The target was the bacterial ATP synthase epsilon chain.

Target sequence: MKFFLEIITPERLAYKDEVDMVTAPTARGIIGVLAHHVPLFTRLLDGEVKITKGSEEFFLAIGGGFMEVTKDRVSILVTRAVHARELNEVEIKKAESRARDALSRGVKGAELVEAQSLLRRTLLEMKVVRRKRLVIH

Starting nanobody, numbered sequentially along the chain: EVQLVESGGGLVQAGGSLRLSCAASGSISSVRFIGWYRQAPGKQRVVVASINSRGGTFYSNSVKGRFTISRDNAKNTVYLQMNSLKPEDTAVYYCWLYDSSSNLYWGQGTQVTVSS

Predicted complex (target, then binder):
């Protein structure tokens, strides 16, 4: 049984389809949502979203936001959402190196917060891109 | 098609309060989500607060307990009451609307600056 899923970012509607399941990272752990899930309105953390549609699985790296589960749809509103196929491993490695270099130089204040955030994001994106690589060949 | 106009931003000292308004050119009573994002210098735009069509509210962890989102459907206006402001709340605040046809609309943004 399927339900409508929407994933929305400030820039675009990143995903819209009928799906079998969505798995998302919440403050209380990773949850899976199927059709007829009880109503839920909850915070999402940075992390991996998995979408199951038939025999297919899709993976996205998301920034934090929220998820609304209603009777007939799930809406995920996040700061960013990037499909595995949109990620470039070389560029992620470059960004990771820049973040690690900044941390090793002992940057402080806003620059420290930015480097820590970039490092977390790039590690998440590397995990997501590597899932797609294992599947594509 | 929907226009969003923010107002109420400005300069305020830490511990102070501001109330942001977002006037929509059309009805907001049936939109799926309406609310506020903010963008600090050099950072991505992040969600601050939202309100759904049934009046359910969401707040980011950094503002929960300090900010209150509300709406007046008769005036097609959404408000963000910001109390106990901190320097890290300094950002451009954007009104945002997601309608029943899956269209996204943004306001132009209003600057909030919190001095220490």
């Amino acid at each position: 049984m399927k339900f409508f899923l929407e994933i929305i970012t400030p820039e675009r509607l990143a995903y819209k389809d009928e799906v079998d399941m969505v798995t998302a990272p919440t403050a209380r752990g990773i949850i899976g949502v199927l059709a007829h899930h009880v109503p839920l309105f909850t915070r999402l953390l940075d992390g991996e979203v998995k979408i199951t549609k038939g025999s297919e699985e899709f993976f996205l790296a998301i920034g934090g936001g929220f998820m609304e589960v209603t009777k007939d749809r799930v809406s995920i509103l996040v700061t960013r959402a990037v499909h595995a196929r949109e990620l470039n491993e070389v560029e992620i490695k470059k960004a990771e190196s820049r973040a690690r270099d900044a941390l090793s130089r002992g940057v402080k204040g806003a620059e420290l917060v930015e480097a820590q955030s970039l490092l977390r994001r790039t590690l998440l994106e590397m995990k997501v891109v590597r899932r797609k690589r294992l599947v594509i060949h | 098609e929907v226009q969003l106009v923010e107002s109420g931003g400005g300069l305020v000292q830490a511990g102070g309060s501001l109330r942001l308004s977002c006037a929509a050119s059309g009805s907001i009573s049936s939109v799926r989500f309406i609310g506020w994002y903010r963008q600090a210098p050099g950072k991505q735009r992040v969600v601050v607060a939202s309100i759904n069509s049934r009046g359910g509210t969401f707040y980011s962890n950094s503002v929960k307990g300090r900010f209150t989102i509300s709406r007046d459907n008769a005036k097609n206006t959404v408000y963000l009451q910001m109390n106990s402001l901190k320097p890290e709340d300094t950002a451009v605040y954007y009104c945002w609307l997601y309608d029943s046809s899956s269209n996204l609309y943004w306001g132009q943004g209003t600057q909030v600056t919190v001095s220490s």

All structures and binding outcomes here were computed, and none was measured in an experiment.

The first step made the replacement S50P in the binder's CDR2, where serine had rested against target F66. With S50P, predicted binding improved over the starting design, and the variant became the incumbent. Proline kept that contact and also reached target F41, while binder F58 picked up target T42. A compact nonpolar ring probably suited this aromatic surface better than a hydroxyl did.

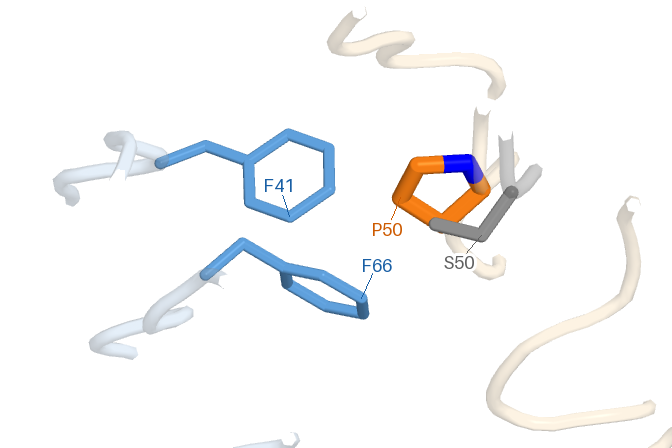
S50P beside target F41 and F66, with the old side chain in gray, the new one in orange and target residues in blue. The close-ups each come from a single predicted structure, whose polar contacts are dashed; the text goes by what most predictions agree on, which may be fewer bonds.

The next step paired Y59E in CDR2 with L104Q in CDR3. Y59 had made no lasting contact, and L104 had leaned on target P10. The variant was predicted to bind more strongly, and both replacements were carried forward. E59 formed a backbone hydrogen bond to target R43, and Q104 hydrogen-bonded to the backbone of target T9, although binder W106 lost its bond to target P10. Either new bond could have helped.

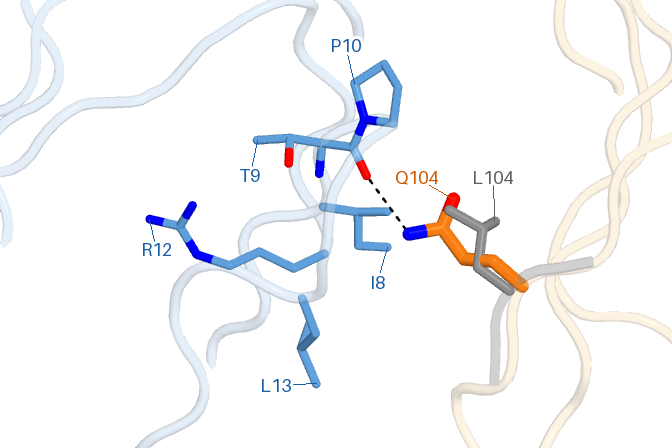
L104Q with target I8, T9, P10, R12 and L13.

P50A and N52T followed, both in CDR2. P50 had touched target F41, F66 and L77, while N52 had met target F41 and hydrogen-bonded to target E68. The takeaway was that predicted binding deteriorated, so the incumbent stayed. Threonine preserved the asparagine's contacts, but alanine reached only target F66, and binder F33 lost much of its packing. Thinner hydrophobic coverage was a plausible cause, though neither replacement was tested alone.

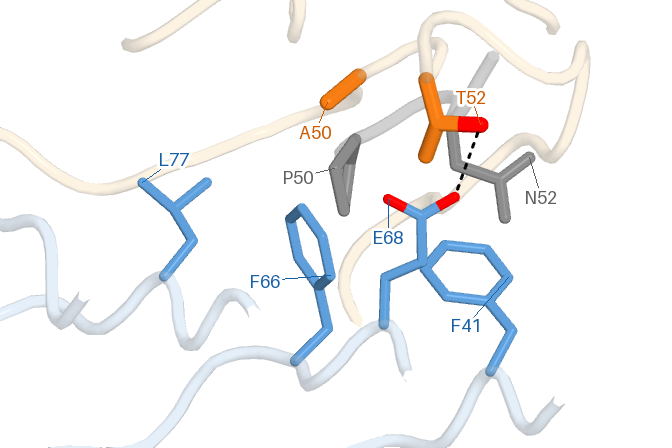
P50A and N52T with target F41, F66, E68 and L77.

F33Y in CDR1 was then combined with P50K. F33 had lain against target F41, E68, S75 and L77, and P50 against target F41, F66 and L77. Scoring the pair suggested much poorer predicted binding. Tyrosine added a hydrogen bond to target E68 but left target F41, lysine left target F66, and binder F58 and E59 parted from target R43. A long, charged side chain in a hydrophobic patch may have been costly, but the tyrosine could have shared the blame.

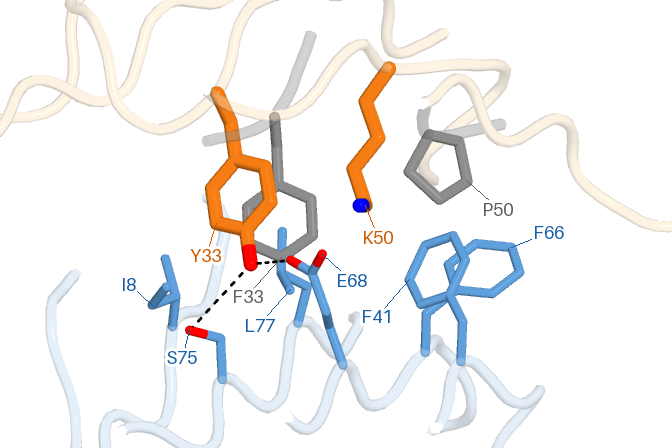
F33Y and P50K with target F41, F66, E68, S75 and L77.

Another step joined F33V to F58I in CDR2. F33 had spanned target F41, E68, S75 and L77, and F58 had covered target F41, T42, R43 and F66. The computed binding call was no change, and the pair was not kept. Isoleucine retained the same partners, whereas valine touched only target F66 and binder R32 lost its salt bridge to target E6. The replacements could have been individually neutral or could have offset each other.

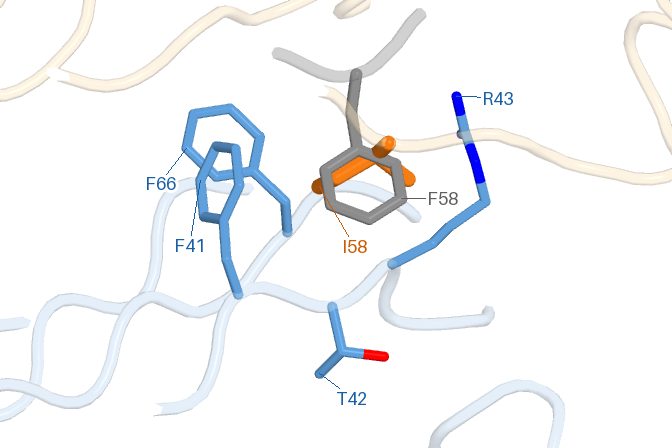
F58I with target F41, T42, R43 and F66.

E59Y and Q104F altered the residues that had hydrogen-bonded to target R43 and T9, respectively. Predicted binding deteriorated sharply versus the incumbent. Both bonds disappeared: Y59 only grazed target F66, and F104 settled against target R12. Binder P50 also lost target F41 and L77. A phenylalanine side chain cannot replace glutamine's bond to a backbone, which offered one possible explanation.

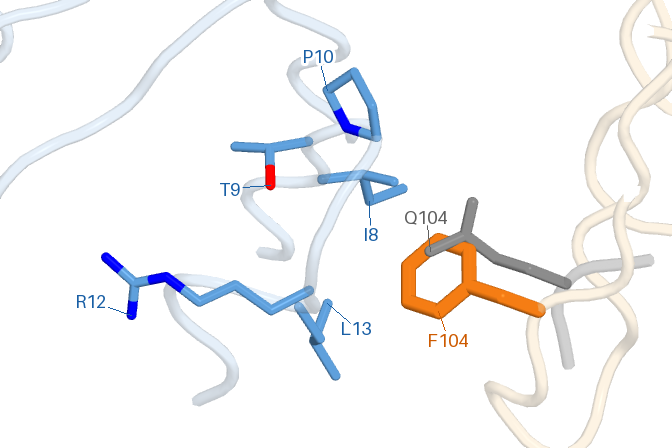
Q104F with target I8, T9, P10, R12 and L13.

S102Q lengthened a CDR3 residue that had hydrogen-bonded to target E6. The S102Q variant was predicted to bind about as strongly as the incumbent, which remained in place. Glutamine kept the bond, added another to target K16 and brushed target L13. Exposed polar bonds compete with water, which may be why the extra contacts brought no clear benefit.

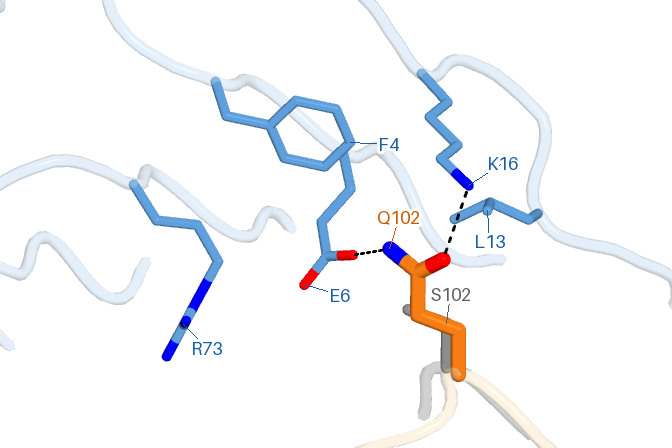
S102Q with target E6, L13 and K16.

E59Y was next tried alone, at the position whose backbone bond had engaged target R43. The takeaway was that modelled binding held steady, and E59 stayed. Tyrosine made no persistent contact, so that bond appeared dispensable. This single reversal helped separate the earlier pairs: it pointed to L104Q as the likely source of the second step's gain, and to Q104F as the main cause of the later loss.

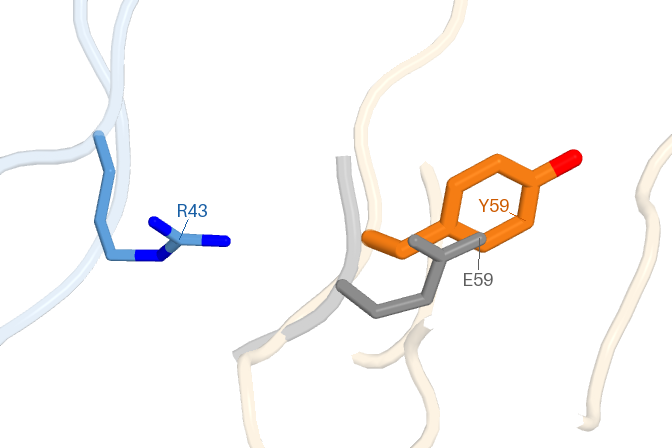
E59Y beside target R43.

N52D was coupled with Y98S in CDR3. N52 had touched target F41 and bonded to target E68, while Y98 had rested on target I8. Scoring the variant suggested far poorer predicted binding. Aspartate put a negative charge beside target E68 and lost the hydrogen bond, and serine scarcely reached target I8. Charge repulsion and lost packing could both have contributed.

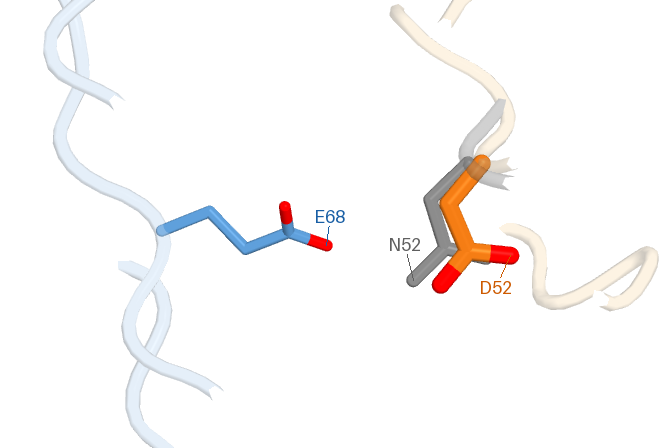
N52D near target E68, with the old binder laid onto the new pose.

F33A came with G56N in CDR2. F33 had contacted target F41, E68, S75 and L77, whereas G56 had only skimmed target F41. The predicted binding call was no change, and neither was adopted. Alanine had no stable contact, but N56 met target F41, binder R54 reached target P39, and binder W96 reached target F66. These additions may have made up for the missing ring.

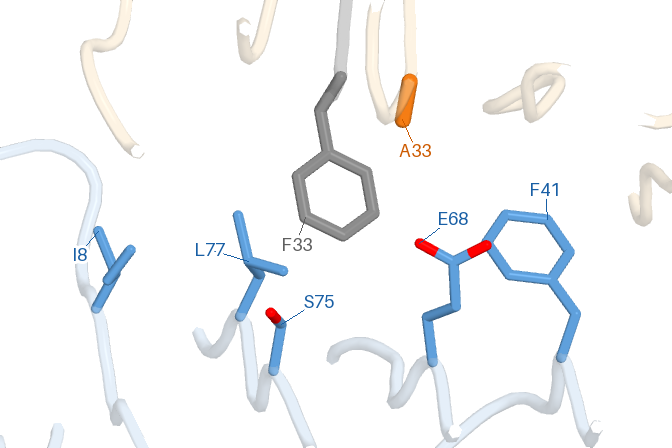
F33A with target I8, F41, E68, S75 and L77.

F58I was then made by itself, replacing the ring that had covered target F41, T42, R43 and F66. Predicted binding improved over the incumbent, and F58I was carried forward. Isoleucine touched the same residues, so the contacts alone did not explain the gain, though a branched side chain may have fitted more comfortably. In hindsight, F33V had probably cancelled this benefit when the two came together.

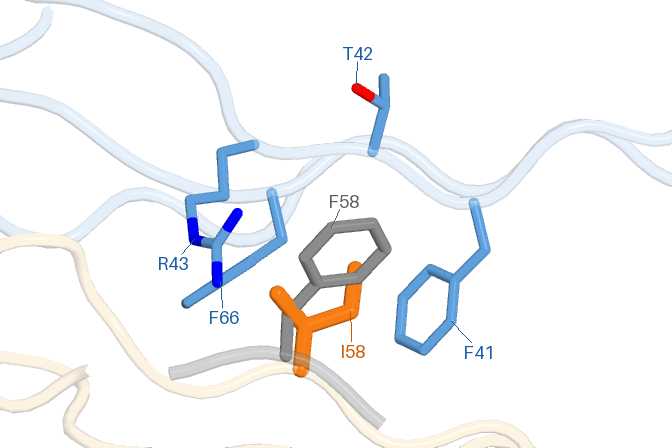
F58I against target F41, T42, R43 and F66.

N52I and S53N changed neighbours in CDR2. N52 had nestled against target F41 and E68, hydrogen-bonding to the latter, which S53 had only grazed. The variant was expected to bind much less strongly. Isoleucine kept the packing without the bond, N53 made no regular contact, and binder F33 lost target F41. The missing polar partner for target E68 was a likely factor, though S53N could not be cleared.

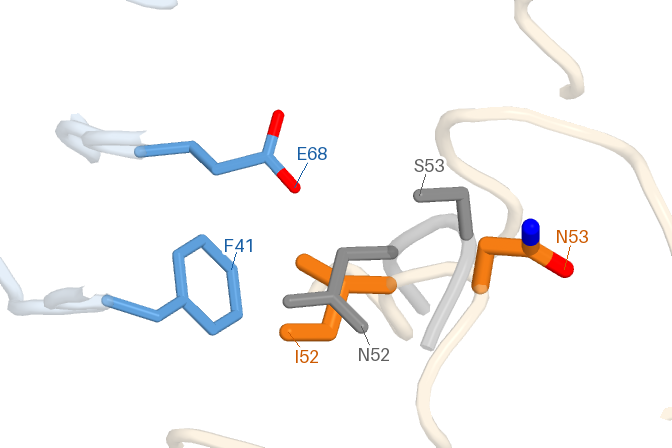
N52I and S53N with target F41 and E68.

F33S exchanged the ring lying across target F41, E68, S75 and L77 for a small polar group. The takeaway for F33S was that computed binding deteriorated. Serine hardly reached target L77, and binder S53 took over from N52 in bonding to target E68. Lost packing probably mattered, this time without the added contacts to the target's aromatic rings seen with F33A and G56N.

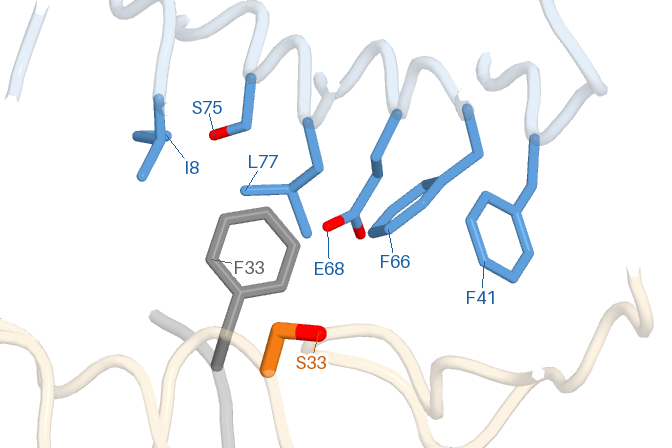
F33S with target F41, F66, E68, S75 and L77.

N52W replaced the asparagine that had touched target F41 and hydrogen-bonded to target E68. Scoring N52W suggested much poorer modelled binding to the target. Tryptophan still touched both residues but formed no hydrogen bond, and binder F33 again lost target F41. Together with the earlier variants, this implied a preference for a small, uncharged hydrogen-bond donor here.

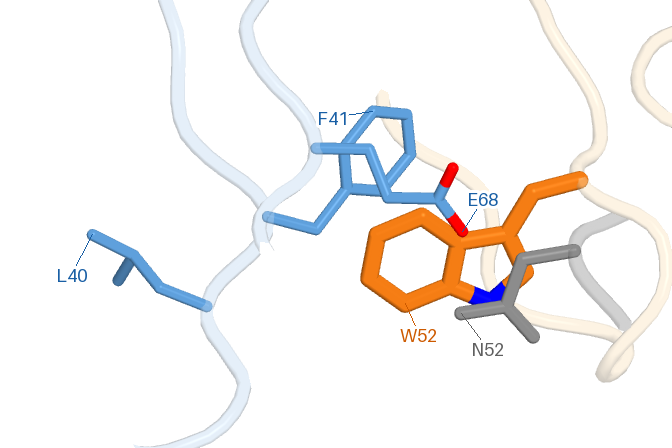
N52W with target L40, F41 and E68.

R54K and I58D were made together in CDR2. R54 had lightly brushed target P39, and I58 had sat against target F41, T42, R43 and F66. The modelled binding call was a loss. K54 had no consistent contact, while D58 formed a salt bridge with target R43 and kept target F66 but gave up target F41 and T42. The charge pair probably did not repay the lost nonpolar packing, although R54K's share was unresolved.

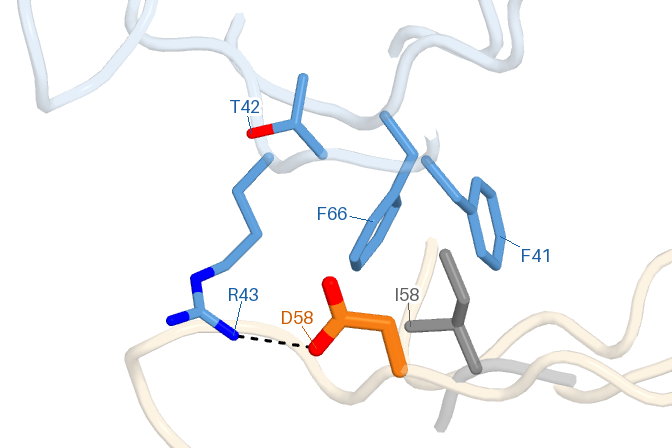
I58D with target F41, T42, R43 and F66.

F33K placed lysine where phenylalanine had met target F41, E68, S75 and L77. Predicted binding deteriorated steeply versus the incumbent. Lysine formed a salt bridge with target E68 and stayed against target S75 and L77, but it left target F41, and binder N52 and S102 lost their hydrogen bonds. Again, a complementary charge seemed a poor trade for a hydrophobic side chain.

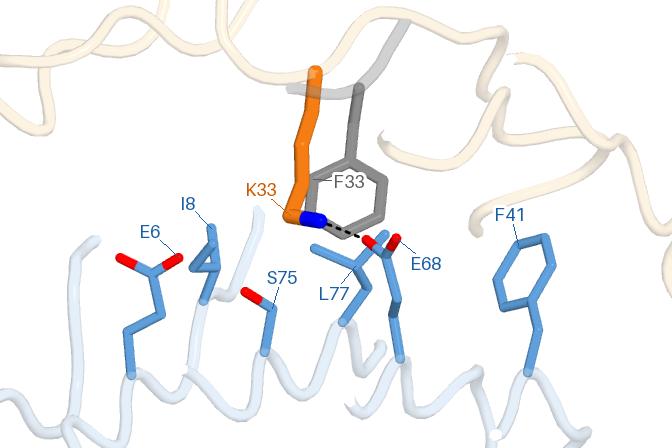
F33K with target F41, E68, S75 and L77.

G56I added a side chain where glycine had made only glancing contact with target F41. The G56I variant was predicted to bind about as strongly, and it was not retained. Isoleucine now rested against target F41, but the binder already covered that ring from other positions, perhaps leaving little to gain.

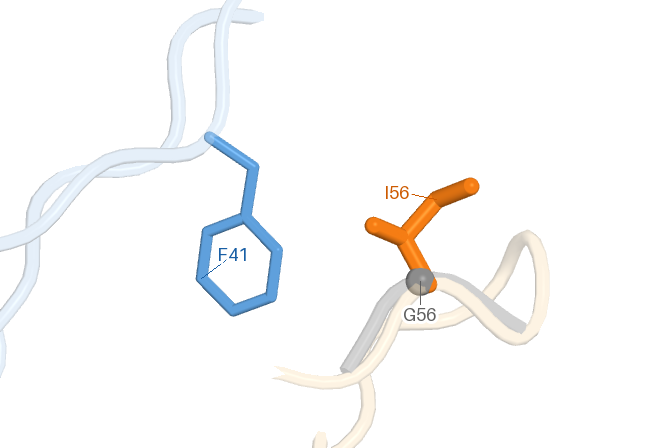
G56I near target F41, with the old binder laid onto the new pose.

Y98R replaced a tyrosine that, in this incumbent, had hydrogen-bonded to target E6 and leaned on target I8. The takeaway for Y98R was that predicted binding deteriorated. Arginine kept target I8 and formed a salt bridge with target E6, but binder S102 lost its bond to that glutamate, and binder V47 lost target T79. The cost of ordering and desolvating a flexible, charged side chain may have outweighed the attraction.

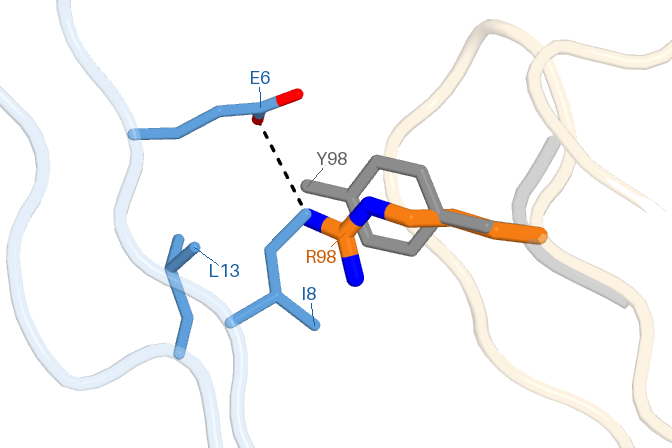
Y98R with target E6, I8 and L13.

The best design overall carried S50P, F58I, Y59E and L104Q. It was predicted to bind far better than the starting nanobody, with a confidently modelled interface.

Final sequence: EVQLVESGGGLVQAGGSLRLSCAASGSISSVRFIGWYRQAPGKQRVVVAPINSRGGTIESNSVKGRFTISRDNAKNTVYLQMNSLKPEDTAVYYCWLYDSSSNQYWGQGTQVTVSS

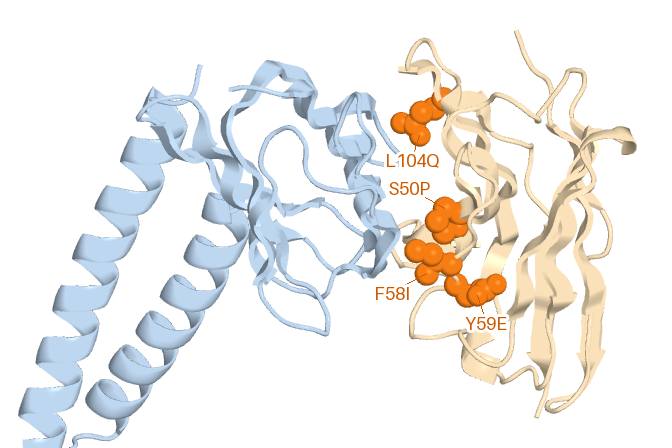
The whole final complex, with the target in pale blue, the binder in pale orange and the side chains that differ from the start as orange spheres.

The predictions favored nonpolar coverage of target F41, F66 and L77, supplied by phenylalanine at binder position 33, proline at 50 and isoleucine at 58. Around that patch they favored uncharged hydrogen-bonding side chains: asparagine at 52 for target E68, tyrosine at 98 for target E6, and glutamine at 104 for the backbone of target T9. The salt bridge from binder R32 to target E6 and the packing of binder Y37, V47, W96 and W106 also belonged to the final interface, but were never tested by replacement. Binder positions 56, 59 and 102 tolerated the alternatives tried singly, with no clear gain.

The predictions argued against charged side chains at binder positions 33 and 98, even when they made salt bridges, against bulk at 52, and against shrinking 33 without compensation elsewhere. Less directly, paired replacements cautioned against charge at 50, 52 or 58 and an aromatic ring at 104. Above all, the modelled target preferred well-fitted hydrophobic side chains bordered by neutral hydrogen-bond partners.